Scientist: The target is a Marinilabiliaceae phosphoribosylpyrophosphate synthetase, possibly just one domain of it. The site spans strands, a helix and neighbouring loops, and the binder is a nanobody.

Target sequence: MDTLSEAINTLIKEGFDENFRATEECVEALSSKKKYAPDALTIVKSYRFEGPTDPADEMVCFAIKANDGIKGTLVMSFNSEHSQAIETIQKIPGRI

Starting nanobody: EVQLVESGGGLVQAGGSLRLSCVASGIPEMSLFLAWYRQPPGNERDWVATILRDRTFYADSVKGRFTVSRDNAKNTLYLQMNSLEPEDTATYYCWDYEEVIWGQGTLVTVSS

This is the structural model for those sequences.
């Protein structure tokens, strides 16, 4: 994967077509409006990229599977001071 | 291939200290987004601490007692555990959010 857009498009084709966002309290699926506790989710793939406007701003795209079978992506910036969601994102487990 | 190997676990008395290490191999640079988890006997794996580049985050139960850090030259993640309590007894795992891999775990037993 050379770009964030390529990673997202590939993941959508693999069935990861939901868009997840982390709040201070939960992870929300933006299409279905469902809310998940972090431990109801599993990180199954990860891709890191340079930021779209500043190459020093790194981003990661997580491919996430929920325990109800929903699959989606969650994109975060490593340098965002507004990443209040980090405390929530870091609680999402990996596959054992 | 990419592997994480934890070490430094053992038996320690309450009030004691241990430092855990997690060495990454099979990659040229250690990932920026790493964490420690622990699994108490008979329980699920719980988050302990995270390091994201230079930022650190801690579970409430370990704040002030545990310190996560990294040595990039050695591709090693550390967890300094002080003022240990019996409730800290668990298998400790390192987790790499970017490579999406777990270590094999190292057992910490805190006796009263």
């Amino acid at each position: 994967m050379d770009t964030l857009s390529e990673a997202i498009n590939t993941l959508i084709k693999e069935g990861f077509d939901e868009n997840f966002r982390a709040t201070e309290e939960c992870v929300e699926a933006l299409s279905s409006k469902k809310k998940y506790a972090p431990d109801a989710l599993t990180i199954v793939k990860s891709y890191r990229f340079e930021g779209p406007t500043d190459p020093a701003d790194e981003m990661v795209c997580f491919a996430i599977k929920a325990n109800d079978g929903i699959k989606g992506t969650l994109v975060m910036s490593f340098n965002s001071e507004h990443s209040q969601a980090i405390e929530t994102i870091q609680k999402i487990p990996g596959r054992i | 291939e990419v592997q994480l190997v934890e070490s430094g676990g053992g038996l320690v008395q309450a009030g004691g200290s241990l430092r855990l290490s997690c060495v990454a191999s099979g990659i040229p640079e250690m990932s920026l987004f790493l964490a420690w988890y622990r699994q108490p006997p008979g329980n699920e794996r719980d988050w302990v601490a995270t390091i994201l580049r230079d930022r650190t985050f801690y579970a409430d139960s370990v704040k002030g007692r545990f310190t996560v850090s990294r040595d990039n030259a050695k591709n090693t993640l550390y967890l300094q555990m002080n003022s240990l309590e019996p409730e800290d007894t668990a298998t400790y795992y390192c987790w790499d959010y970017e490579e999406v891999i777990w270590g094999q775990g190292t057992l910490v037993t805190v006796s009263s």

Colleague: All structures and outcomes here come from computed predictions, not measurements. Numbering is sequential along each chain, not by an antibody scheme. Each round mutates the best design so far, the reference, and is compared with it.

Scientist: In the binder's CDR1, F33 rests against target F62, M76, I89 and Q90. Is complex formation favoured or disfavoured by F33D?

Colleague: Strongly disfavoured in the prediction, with no reliable binding pose. Burying a charge in this mostly hydrophobic patch is probably costly.

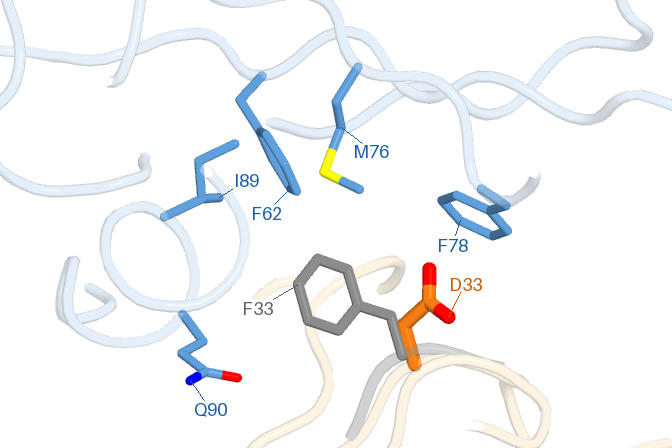
F33D overlaid on the earlier pose, with the old side chain gray, the new one orange, and target F62, M76 and I89 blue. Dashes in these pictures mark polar contacts in a single prediction; the discussion ignores those that don't recur across predictions.

Scientist: Binder T50 hydrogen-bonds to target Q90, and V100 lies along target I43 to S46. Claim: T50S with V100W makes a better binder. Agree or disagree?

Colleague: Disagree; predicted binding is far worse, and the pose is uncertain. Tryptophan may crowd the strand, but neither mutation is isolated.

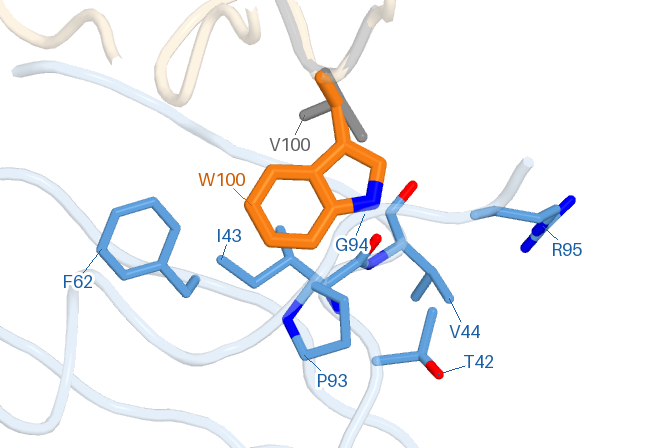
V100W overlaid on the earlier pose, near target I43, V44 and P93.

Scientist: Binder Y97 touches target I43, F62 and Q90, and its backbone hydrogen-bonds to S46. Is Y97P, with F33W at the hydrophobic patch, harmful or helpful?

Colleague: Very harmful, apparently; no convincing complex is predicted. Proline lacks a backbone NH and could distort CDR3, while tryptophan could overfill the patch.

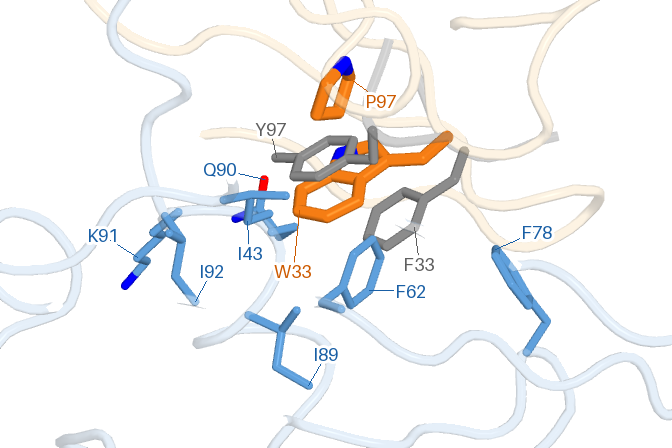
F33W and Y97P beside target I43, F62 and Q90.

Scientist: Binder E98 forms a salt bridge with target R48 and touches F78. Tell me plainly whether E98Q with F33W helps or harms binding.

Colleague: Harms it badly, as modelled, leaving no dependable pose. Losing the charge, enlarging the ring or both could be responsible.

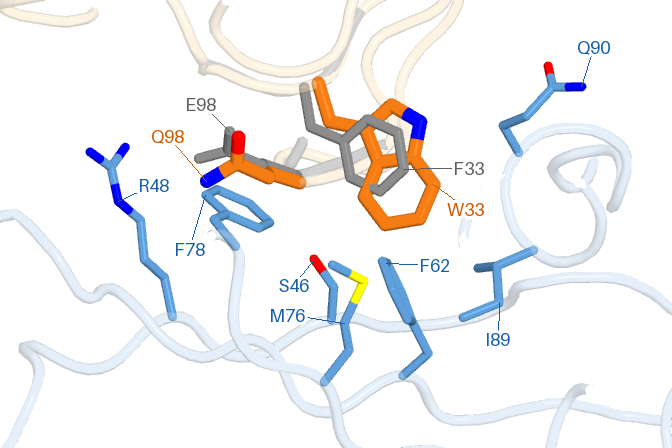
F33W and E98Q near target R48, F62 and F78.

Scientist: Binder L32 contacts target R48 and F78, and binder W95 meets target G94. Do L32W, W95H and E98Q together favour complex formation?

Colleague: They are predicted to disfavour it strongly. The nanobody cannot be placed reliably, so extra bulk and lost charge near target R48 are only suspects.

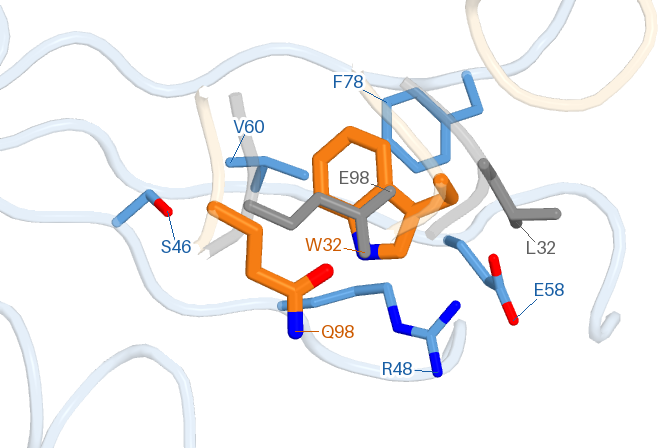
L32W and E98Q around target R48, E58 and F78.

Scientist: In CDR2, R53 pairs with target E58 and hydrogen-bonds to N79, while F57 covers target I86 and E87. Claim: R53K with F57R binds better. Agree?

Colleague: Disagree; it is predicted to be about equal, so the starting design remains the reference. K53 keeps the salt bridge and trades target N79 for F78. R57 keeps both contacts and adds a salt bridge to target E87, which may merely repay the cost of shedding water.

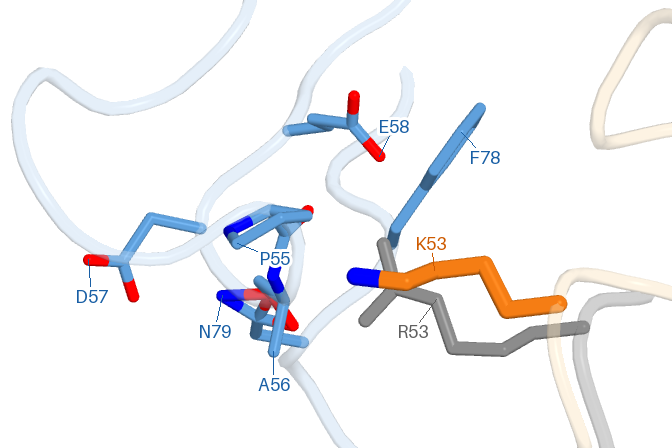
R53K beside target E58, F78 and N79.

Scientist: L32D replaces the leucine against target R48 and F78 with an acid. Harmful or helpful?

Colleague: Helpful, the prediction suggests, and this becomes the reference. D32 forms a salt bridge with target R48. That presumably outweighs the lost packing and the like charges now close together: binder D32 with target E58, and binder R53 with target R48.

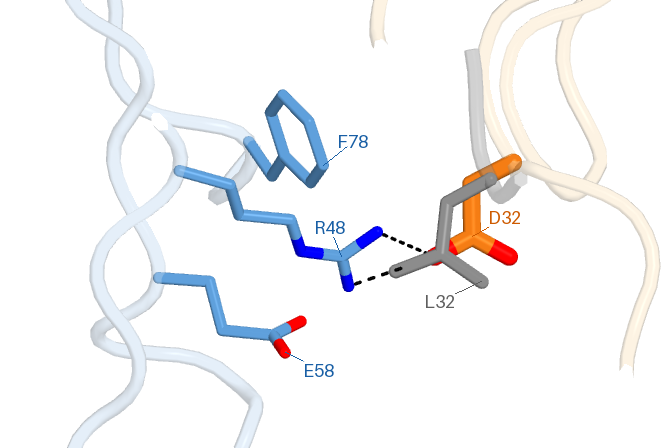
L32D among target R48, E58 and F78.

Scientist: Binder M30 has no stable target contact, while Y97, besides its packing, hydrogen-bonds to the backbone of target Q90. Plainly, does M30I with Y97W help or harm?

Colleague: It greatly harms predicted binding. I30 stays unengaged. W97 adds target I92 but loses that Q90 hydrogen bond, and other binder residues lose packing against target V44, Q90 and K91. The larger ring may displace its neighbours.

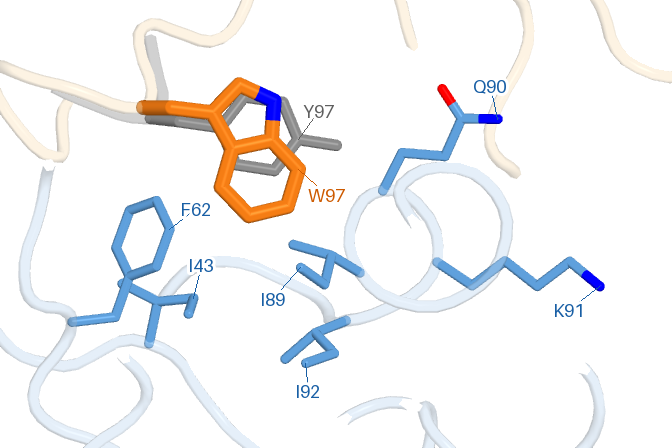
Y97W near target I43, F62, Q90 and I92.

Scientist: Does Y97W alone, replacing that same tyrosine, favour complex formation?

Colleague: It strongly disfavours it in the model, so the drop does not require M30I. W97 makes the same contacts as before. Binder Y37 gains a hydrogen bond to target Q90, but binder F33, W47 and L52 each lose packing, suggesting a poorer fit in this background.

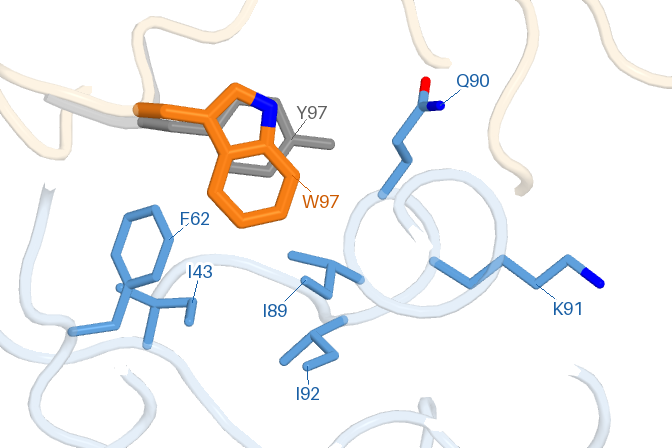
Y97W with target I43, F62, I89 and Q90.

Scientist: Binder D32 pairs with target R48, and F33 touches target F62, M76 and Q90. Claim: D32N with F33L binds better. Agree?

Colleague: Disagree; it is expected to bind far worse. N32 swaps the salt bridge for a hydrogen bond to target E58 and contact with F78, while L33 reaches only target M76. Leucine probably underfills the patch, though either mutation could contribute.

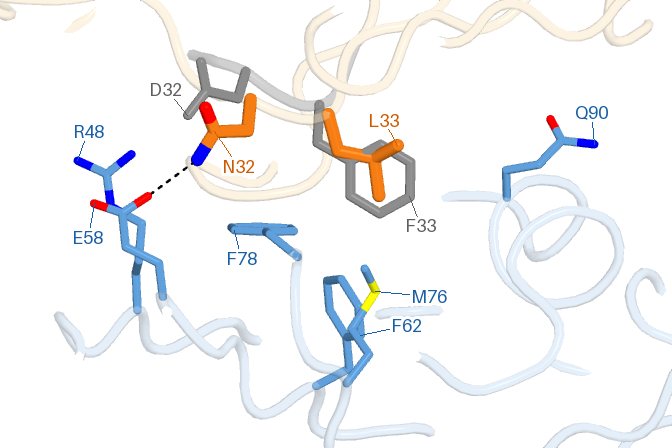
F33L and D32N near target R48, E58, F62 and M76.

Scientist: T50R, E98T and V100P replace the residues facing target Q90, R48 and the I43 to S46 strand, respectively. Harmful or helpful?

Colleague: Very harmful, going by the prediction, which gives no trustworthy pose. Crowding, a lost salt bridge and a constrained backbone are all plausible causes.

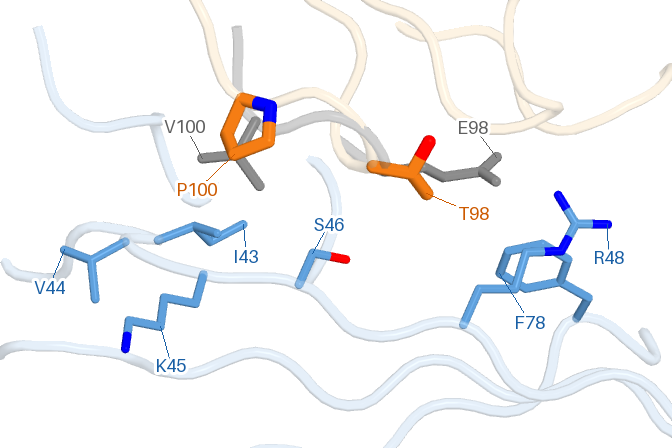
V100P and E98T overlaid on the earlier pose, along target I43, S46 and R48.

Scientist: Binder T50, L52 and F57 together contact target I86, E87 and Q90. Tell me plainly whether T50E, L52F and F57Y help or harm.

Colleague: Together they severely harm predicted binding, and the placement is unresolved. An added acid and larger side chains may suit this helix poorly.

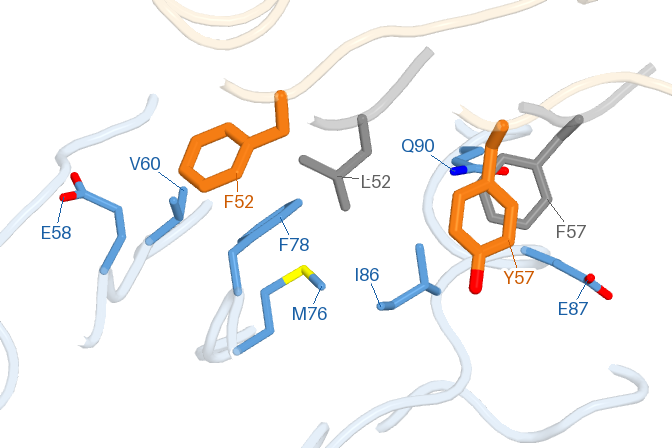
F57Y and L52F near target F78, I86 and E87.

Scientist: Binder P28 makes no lasting target contact, and Y97 still meets target I43, F62 and Q90. Is complex formation favoured by P28E with Y97W?

Colleague: Strongly disfavoured, as computed. E28 finds no steady partner, W97 again reaches target I92 without the Q90 hydrogen bond, and binder W47 and T50 lose packing. P28E does not appear to rescue the fit.

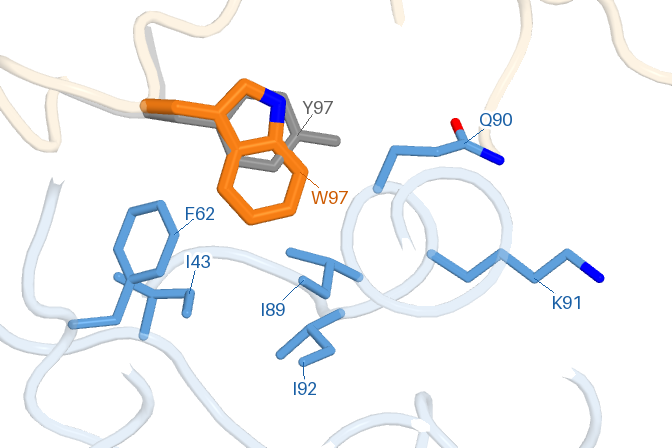
Y97W beside target F62, Q90 and I92.

Scientist: Now combine P28E and Y97W with D32L, removing the aspartate paired with target R48. Claim: this binds better than the reference. Agree?

Colleague: Agree, it is predicted to bind better, and all three mutations carry forward. L32 again touches target R48 and F78. W97 now reaches target I89 and P93 instead of I92, and binder W95 and W102 also meet P93. Only position 32 differs from the previous round, so leucine seems to permit a seating that suits tryptophan, although aspartate did better in the starting background.

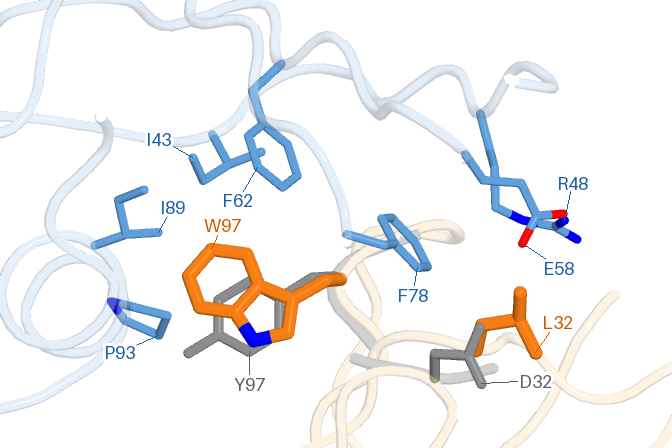
Y97W and D32L with target R48, F78, I89 and P93.

Scientist: Binder L32 sits against target R48 and F78, F33 against target F62, M76 and I86, and F57 against target I86. Are L32W, F33W and F57S together harmful or helpful?

Colleague: Very harmful, apparently, with no credible modelled complex. The tryptophans may crowd each other, while serine offers the helix little packing.

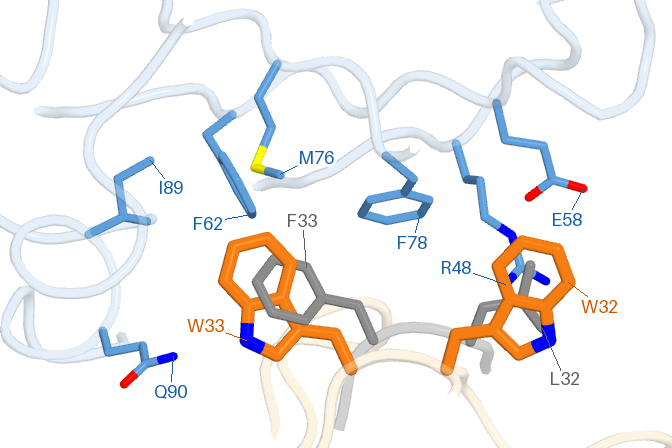
F33W and L32W near target R48, F62, M76 and F78.

Scientist: Binder R53 pairs with target E58, and F57 touches target I86. Plainly, does R53K with F57M help or harm?

Colleague: It helps predicted binding, and both are kept. K53 retains the salt bridge, packs against E58 and hydrogen-bonds to the backbone of target A56, while M57 keeps target I86. Binder L32 gains target E58, and F33 gains target F78. Flexible methionine may let CDR2 settle, but neither mutation is isolated, and R53K with F57R was neutral earlier.

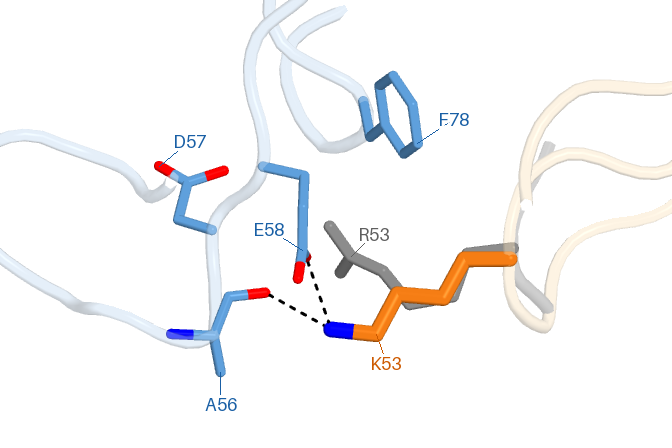
R53K beside target A56, E58 and F78.

Scientist: Which design is best overall?

Colleague: That one, carrying P28E, R53K, F57M and Y97W, with the original L32 restored. It is predicted to bind far better than the start, with a confidently modelled interface.

Final nanobody: EVQLVESGGGLVQAGGSLRLSCVASGIEEMSLFLAWYRQPPGNERDWVATILKDRTMYADSVKGRFTVSRDNAKNTLYLQMNSLEPEDTATYYCWDWEEVIWGQGTLVTVSS

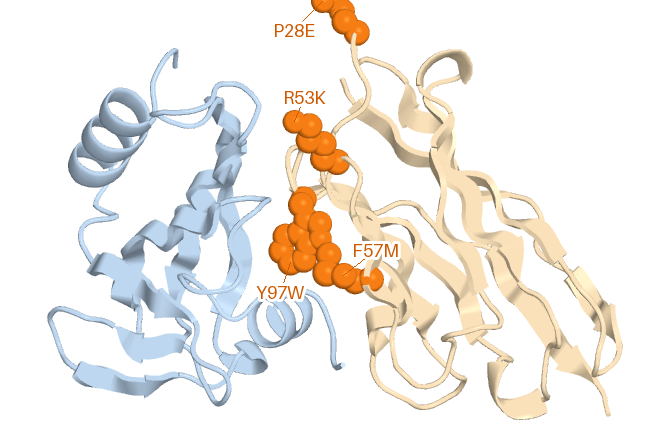
The final complex, with the target pale blue, the binder pale orange and side chains differing from the start as orange spheres.

Scientist: So what does this target want from a binder?

Colleague: The predictions favour an aromatic centre: binder F33 against target F62, M76 and F78, and W97 against target I43, F62, I89 and P93. Tryptophan is favoured there alongside hydrophobic L32, but not D32. Around that centre, the preferred design pairs acidic E98 with target R48 and basic K53 with target E58. Small, polar T50 hydrogen-bonds to target Q90, while modest hydrophobic side chains at binder 52, 57 and 100 cover target F78, I86 and the I43 strand. E28 has no demonstrated role.

The predictions argue against aspartate at binder 33. More tentatively, since these came in combinations, they disfavour tryptophan at 32, 33 or 100, leucine at 33, proline at 97 or 100, a charge at 50, and losing the acid at 98.